# A nanobody interface on a Fido domain-containing protein

The site on this target, a Fido domain-containing protein from the Terrabacteria group, mixes nonpolar side chains with lysine, arginine and a strand offering backbone hydrogen bonds. A binder has to cover the greasy surface while accommodating the polar groups beside it. All structures and outcomes here are computed, and none has been checked by experiment.

Target sequence: MPPMPIEQMIKDDLDKILNLNIDVIDVTIELLLYVMKKQLFLDGNKRTAVIIANHYLISHGGGIIVVPAELVSEYKKLLILYYEDRSDDIKLFLKNKCWINV

Starting nanobody: QVQLQESGGGLVQAGGSLRLSCAASGTTDPIYLGGWYRQAPGKERELVASIDLGGSTNYADSVKGRFTISRDNAKNTVYLQMNSLKPEDTAVYYCAVLILTSDVDGMLVNYWGQGTQVTVSS

In silico complex, binder last:
């Protein structure tokens, strides 16, 4: 069976993520990581994922996700494990170490 | 790698002016959000002013009308023009920037300057 067109599948997945009944920060983390991972397959601009995710979080009064400069190496390591489907530990790292809630 | 060079602090009499500069070097990645924080002895660090990539600004109520934040994207530099200075403006001023870095797949990375002293005498 041929897959759905990739654009429509992404729109459907984004709708599901944006309608999760969980805290705004947790939706934001799911949105960010989903778009970043899809951009690996689509050779897209990963900066767009960061901008969209932080725009969503800011517009809901939920603060911002940023990586402290001293933790960049840990972020890179955890992101690779996430891309390889070996660990989701990056989700707690982003929430506990990278979330500035205003 | 990324380095923030802060300058422009010092001693000034009340009513005077100073201009702080913060240049980001070691990268061509843009400053997504730039800002100045200050911390007086025994007080919490507070946001003074910020400017985003599109040029939109935000100011603490205590400095509105006296301070102006600006940016020069070609120099990757953020400026704080401080006019009508008061003794209560005395603090260490820290530049802080969020850079949209290519090195971490476009994630925002937060860098802090080392701080520059501003002293306003009465």
């Amino acid at each position: 069976m041929p897959p759905m067109p990739i654009e429509q599948m992404i729109k459907d997945d984004l709708d599901k993520i944006l309608n999760l009944n969980i805290d705004v920060i947790d939706v934001t983390i799911e949105l960010l990581l989903y778009v970043m991972k899809k951009q690996l397959f689509l050779d897209g601009n990963k900066r767009t994922a960061v901008i969209i995710a932080n725009h969503y979080l800011i517009s809901h009064g939920g603060g911002i996700i940023v990586v402290p400069a001293e933790l960049v190496s840990e972020y890179k390591k955890l992101l690779i494990l996430y891309y390889e489907d070996r660990s989701d530990d990056i989700k707690l790292f982003l929430k506990n170490k990278c979330w500035i809630n205003v | 790698q990324v380095q923030l060079q802060e300058s422009g602090g010092g001693l000034v009499q009340a009513g005077g002016s100073l201009r702080l500069s913060c240049a980001a070097s070691g990268t061509t990645d843009p400053i997504y959000l730039g800002g100045w924080y200050r911390q007086a002895p025994g007080k919490e660090r507070e946001l003074v002013a910020s400017i985003d990539l599109g040029g939109s600004t935000n100011y603490a109520d205590s400095v509105k009308g006296r301070f102006t934040i600006s940016r020069d994207n070609a120099k990757n530099t953020v400026y704080l023009q401080m006019n009508s200075l008061k003794p209560e403006d005395t603090a260490v001023y820290y530049c802080a920037v969020l850079i949209l870095t290519s090195d971490v797949d476009g994630m925002l990375v937060n860098y802090w300057g080392q701080g520059t002293q501003v002293t306003v005498s009465s």

Residues are numbered sequentially along each chain, not by an antibody scheme. The starting design is the first running best. Its CDR3 lies against the target's helices and pairs with the strand at target Val67, while CDR1 contributes a salt bridge.

## CDR3 along the helices and strand

The first candidate carries V109T, which is predicted to diminish binding. Binder Val109 packs against target Ala69 and Val72. Threonine has a similar shape but brings a hydroxyl to this nonpolar patch, which may be why the complex is no longer modelled with confidence.

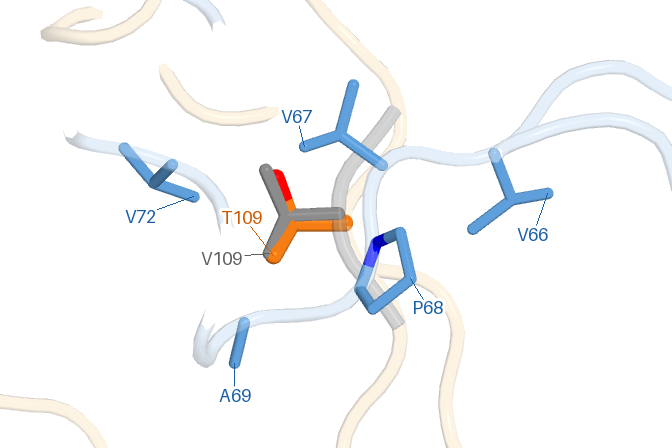
V109T near target Val66, Val67, Pro68, Ala69 and Val72, with the old side chain gray, the new one orange and the target's residues blue. In every panel, a dashed line is a polar contact in that particular model; the discussion ignores those that don't recur across predictions.

The binder is next altered by D105L, and its predicted grip loosens. Binder Asp105 rests against target Lys46 and Leu79, whereas the leucine variant finds no reliable placement. Leucine might suit Leu79, but it gives up a negative charge that plausibly complements the lysine.

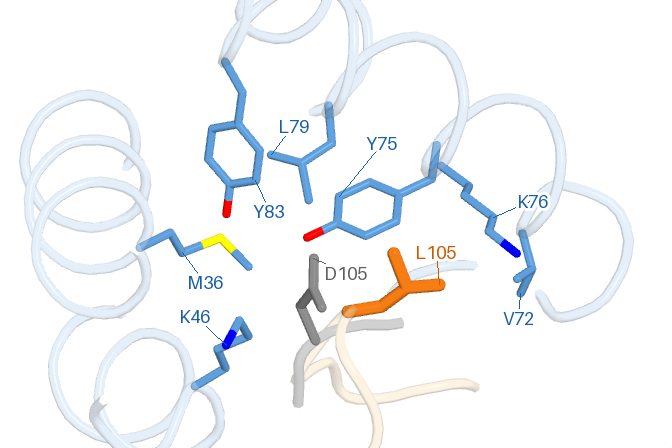
D105L with target Lys46, Tyr75, Leu79 and Tyr83 among the surrounding residues.

L108E leaves the modelled hold far looser than that of the running best. Binder Leu108 sits on target Val50, Ile64 and Val66, and its backbone pairs with Val67. Glutamate yields no dependable pose, probably because burying a carboxylate among these hydrocarbons is costly.

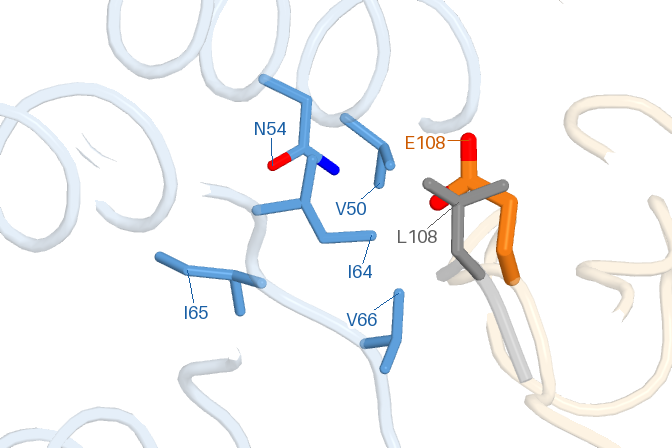
L108E beside target Val50, Asn54, Ile64, Ile65 and Val66.

Y111D is likely a setback. Binder Tyr111 lies against target Ala69, and with aspartate the binding geometry becomes uncertain. A short, charged side chain seems a poor substitute for a ring covering a methyl group.

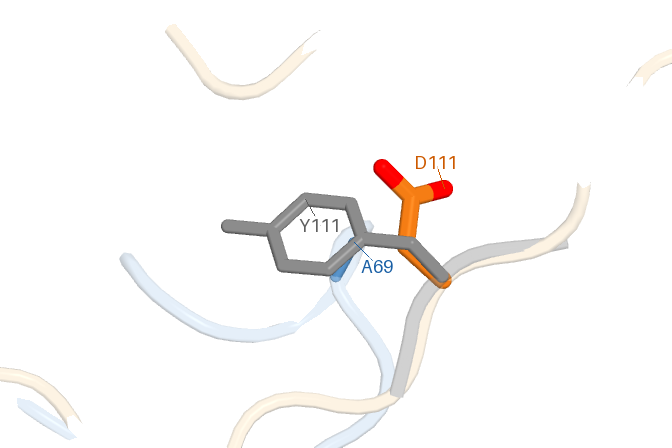
Y111D next to target Ala69.

With G106A, predicted binding is essentially unaffected. Binder Gly106 only grazes target Arg47 and Val50, while alanine packs against Lys46 and Arg47 and makes a backbone hydrogen bond to Tyr75. Other contacts shift both ways, with binder Val104 leaving target Tyr75 and Lys76, and binder Met107 leaving Val50. Gains and losses appear to cancel, and glycine stays.

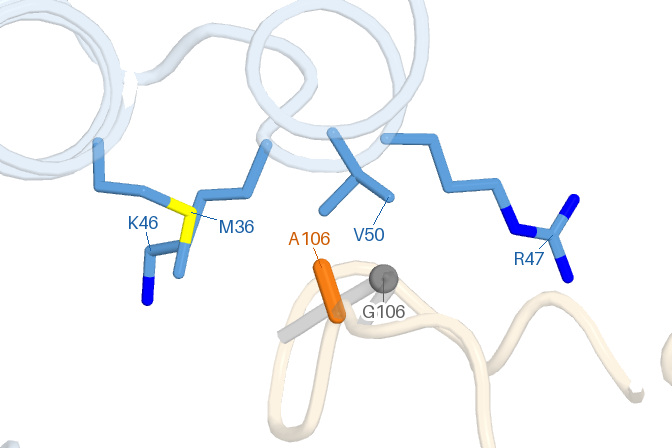
G106A among target Met36, Lys46, Arg47 and Val50.

Changing the binder by S102Y weakens its computed grip. Binder Ser102 scarcely reaches target Arg47, and the tyrosine variant has no trustworthy pose. So slight a contact explains little, though the ring may be too bulky for this part of the loop.

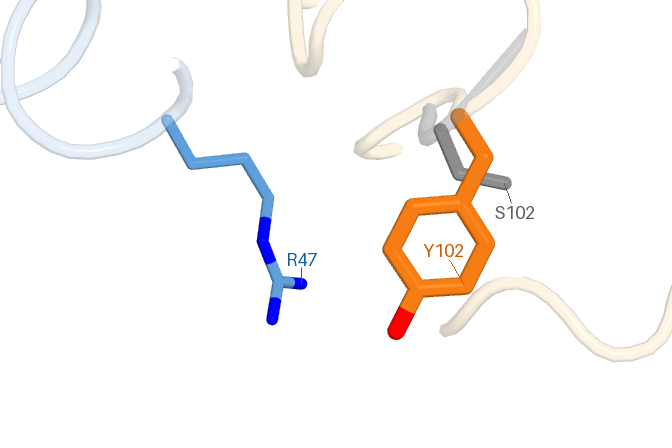
S102Y near target Arg47.

Y111S leaves the predicted hold looser. The packing of binder Tyr111 on target Ala69 again gives way to an uncertain complex. Serine is neutral, so charge alone cannot explain both results at this position. Loss of the large ring fits both.

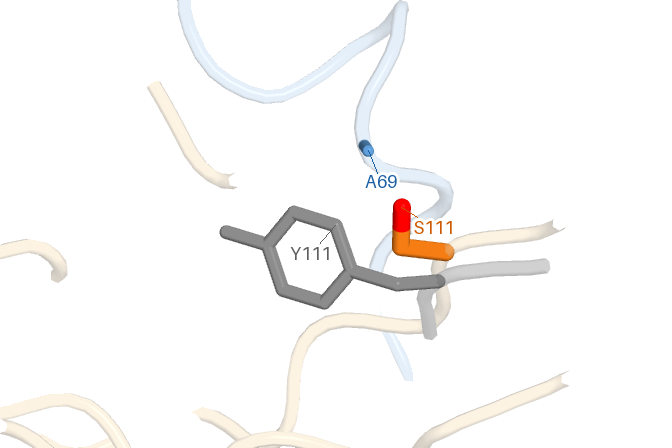
Y111S next to target Ala69.

D103Q is likely a wash. Binder residue 103 hydrogen-bonds to target Lys76 through its backbone, which glutamine does as readily as aspartate. Binder Val109 adds a contact with target Val67 to no evident benefit, and the mutation is not kept.

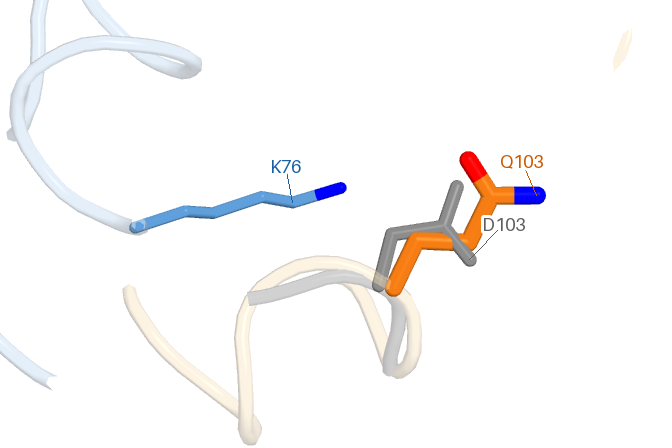
D103Q near target Lys76.

## Around target Arg47

The next candidate is D29W, in CDR1, and it is predicted to reduce binding. Binder Asp29 forms a salt bridge with target Arg47. Tryptophan can stack on an arginine but cannot pair with its charge, and no convincing pose emerges here.

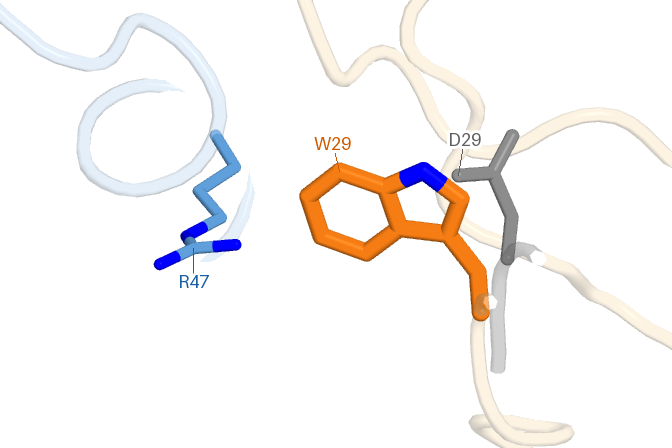
D29W beside target Arg47.

The binder is altered by T101D, and its predicted grip tightens greatly. Binder Thr101 only brushes target Arg47, and aspartate has no persistent target contact, so direct contacts do not explain the gain. Nearby, binder Asp105 gains hydrogen bonds to the target's Arg47 backbone and Tyr75, and binder Val109 reaches Val67. Binder Leu100 loses its packing and hydrogen bond with Arg47, and binder Val104 leaves Lys76.

The aspartate may favor a different loop shape, or complement the site's positive charge from a distance. This candidate becomes the running best.

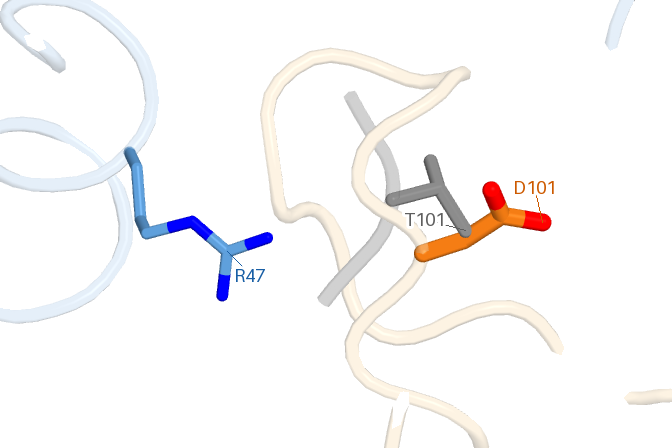
T101D near target Arg47.

L100F leaves the modelled hold tighter than that of the new running best. Binder Leu100 by now hardly meets target Arg47, whereas phenylalanine packs against Arg47, Val50 and Ile51 and restores the backbone hydrogen bond to Arg47. The broader ring plausibly spans this helical surface better.

Binder Val104 regains target Lys76, while binder Asp105 loses its recent hydrogen bonds and binder Leu98 slips off target Val66. The mutation is carried forward along with T101D.

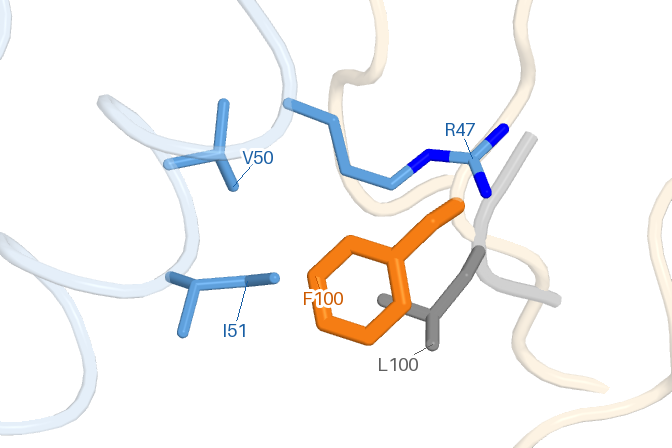
L100F against target Arg47, Val50 and Ile51.

## The strand, the CDR3 tip and the target's C-terminus

L98F is likely an improvement. Binder Leu98 makes only glancing contact with target Val66, while phenylalanine reaches Ile64, Val66, Ile100 and Val102. Binder Leu33 now meets target Val102, and framework Tyr37 packs on Ile100 and hydrogen-bonds to the Asn101 backbone, although binder Leu108 gives up Ile64.

The ring seems to join the target's strand and C-terminus into one hydrophobic contact surface. L98F joins the running best.

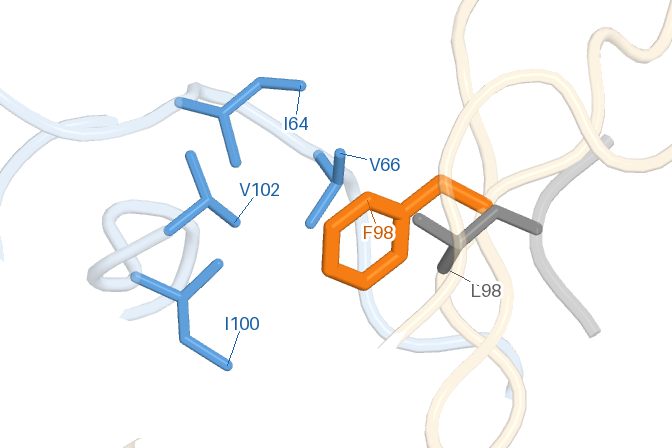
L98F among target Ile64, Val66, Ile100 and Val102.

Here L108I is examined, and predicted binding falls sharply. Like leucine, isoleucine packs on target Val50 and Val66 and keeps the backbone pairing with Val67. Elsewhere, binder Asp29 loses its salt bridge, and target Ile64 trades binder Phe98 for binder Tyr32. Branching closer to the backbone may displace the loop, though the local contacts do not account for so large a drop.

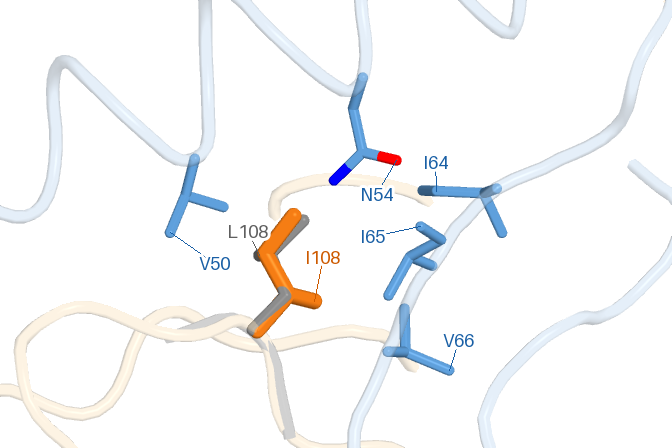
L108I beside target Val50, Asn54, Ile64, Ile65 and Val66.

With D103E, the binder's computed grip stays about as it was. The backbone hydrogen bond to target Lys76 persists, as it does with glutamine, suggesting that side-chain length and charge matter little here. Aspartate is retained.

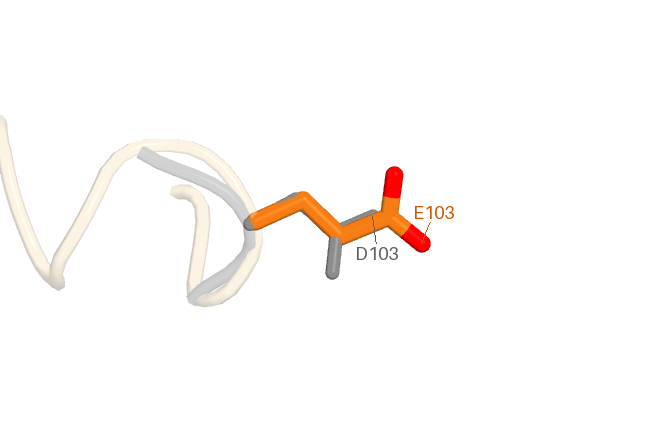
D103E, with no target residue close enough to be drawn.

L108W leaves the predicted hold much looser. Tryptophan keeps leucine's contacts and adds target Asn54 and Ile64, but binder Leu33 and Tyr37 lose their contacts with the target's C-terminus. The bulky ring may wedge the partners apart. Taken with glutamate and isoleucine, this suggests that the position needs both leucine's nonpolar character and its shape.

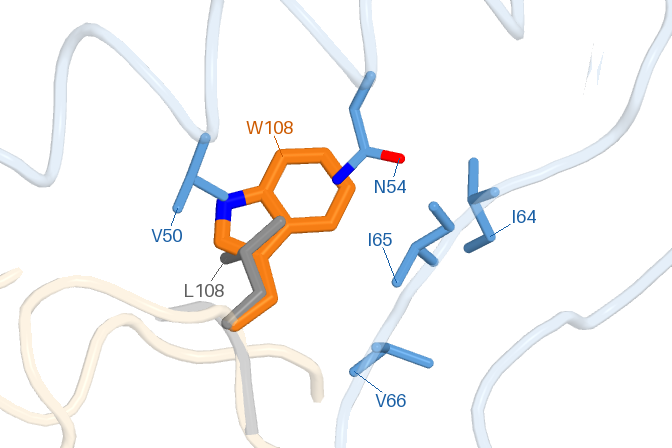
L108W beside target Val50, Asn54, Ile64, Ile65 and Val66.

L33G is likely a step back. Binder Leu33 packs on target Val102, and glycine has no side chain to keep that contact. Binder Tyr37 and Trp112 also come off target Ile100, and binder Asp105 off Leu79, so the leucine may help seat the wider interface.

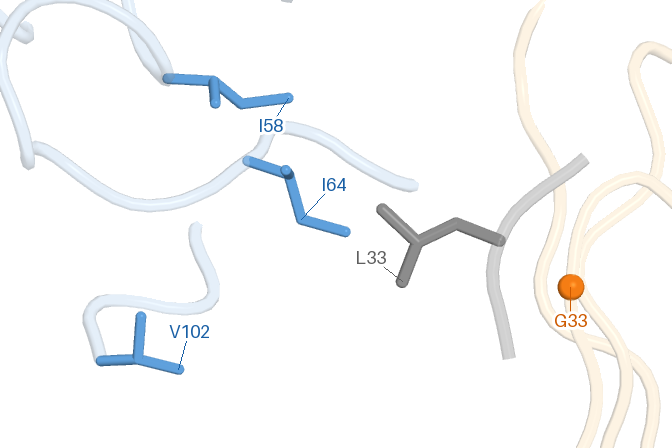
L33G near target Ile58, Ile64 and Val102.

## The whole interface

The best design overall combines T101D, L100F and L98F. It is predicted to bind far better than the start, with a confidently modelled interface.

Final nanobody: QVQLQESGGGLVQAGGSLRLSCAASGTTDPIYLGGWYRQAPGKERELVASIDLGGSTNYADSVKGRFTISRDNAKNTVYLQMNSLKPEDTAVYYCAVFIFDSDVDGMLVNYWGQGTQVTVSS

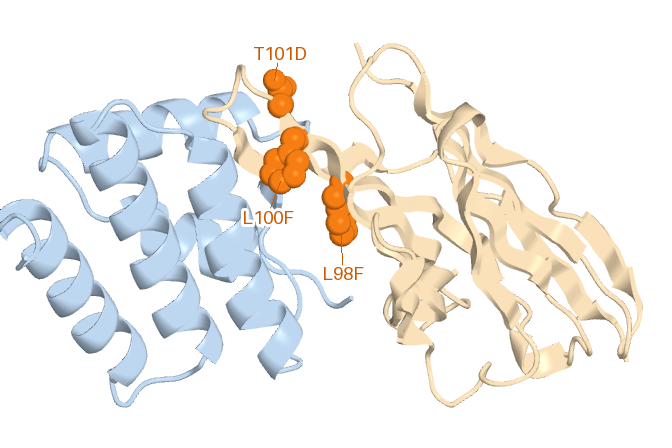
The final complex, with the target pale blue, the binder pale orange and the side chains that differ from the start as orange spheres.

The predictions favor a CDR3 whose backbone pairs with target Val67 and Ala69 through binder Leu108 and Asn110, flanked by well-fitted nonpolar side chains. Binder position 108 prefers leucine over target Val50 and Val66. Phenylalanine at binder 100 covers target Arg47, Val50 and Ile51, and phenylalanine at 98 links the strand to the C-terminus, supported by binder Leu33 and Tyr37. Binder Val109 and Tyr111 suit the patch around target Ala69. Binder Val104 and Met107 also pack on the helices, but are not varied here.

The models also favor aspartate at binder 29 opposite target Arg47, at 105 beside target Lys46, and at 101 despite its lack of a steady contact. Binder 103 accepts glutamine or glutamate, and 106 accepts alanine. They argue against replacing Asp29 or Asp105 with hydrophobic residues, adding polarity at 109, shrinking 33 or 111, placing a large ring at 102, and changing the charge, branching or bulk of Leu108.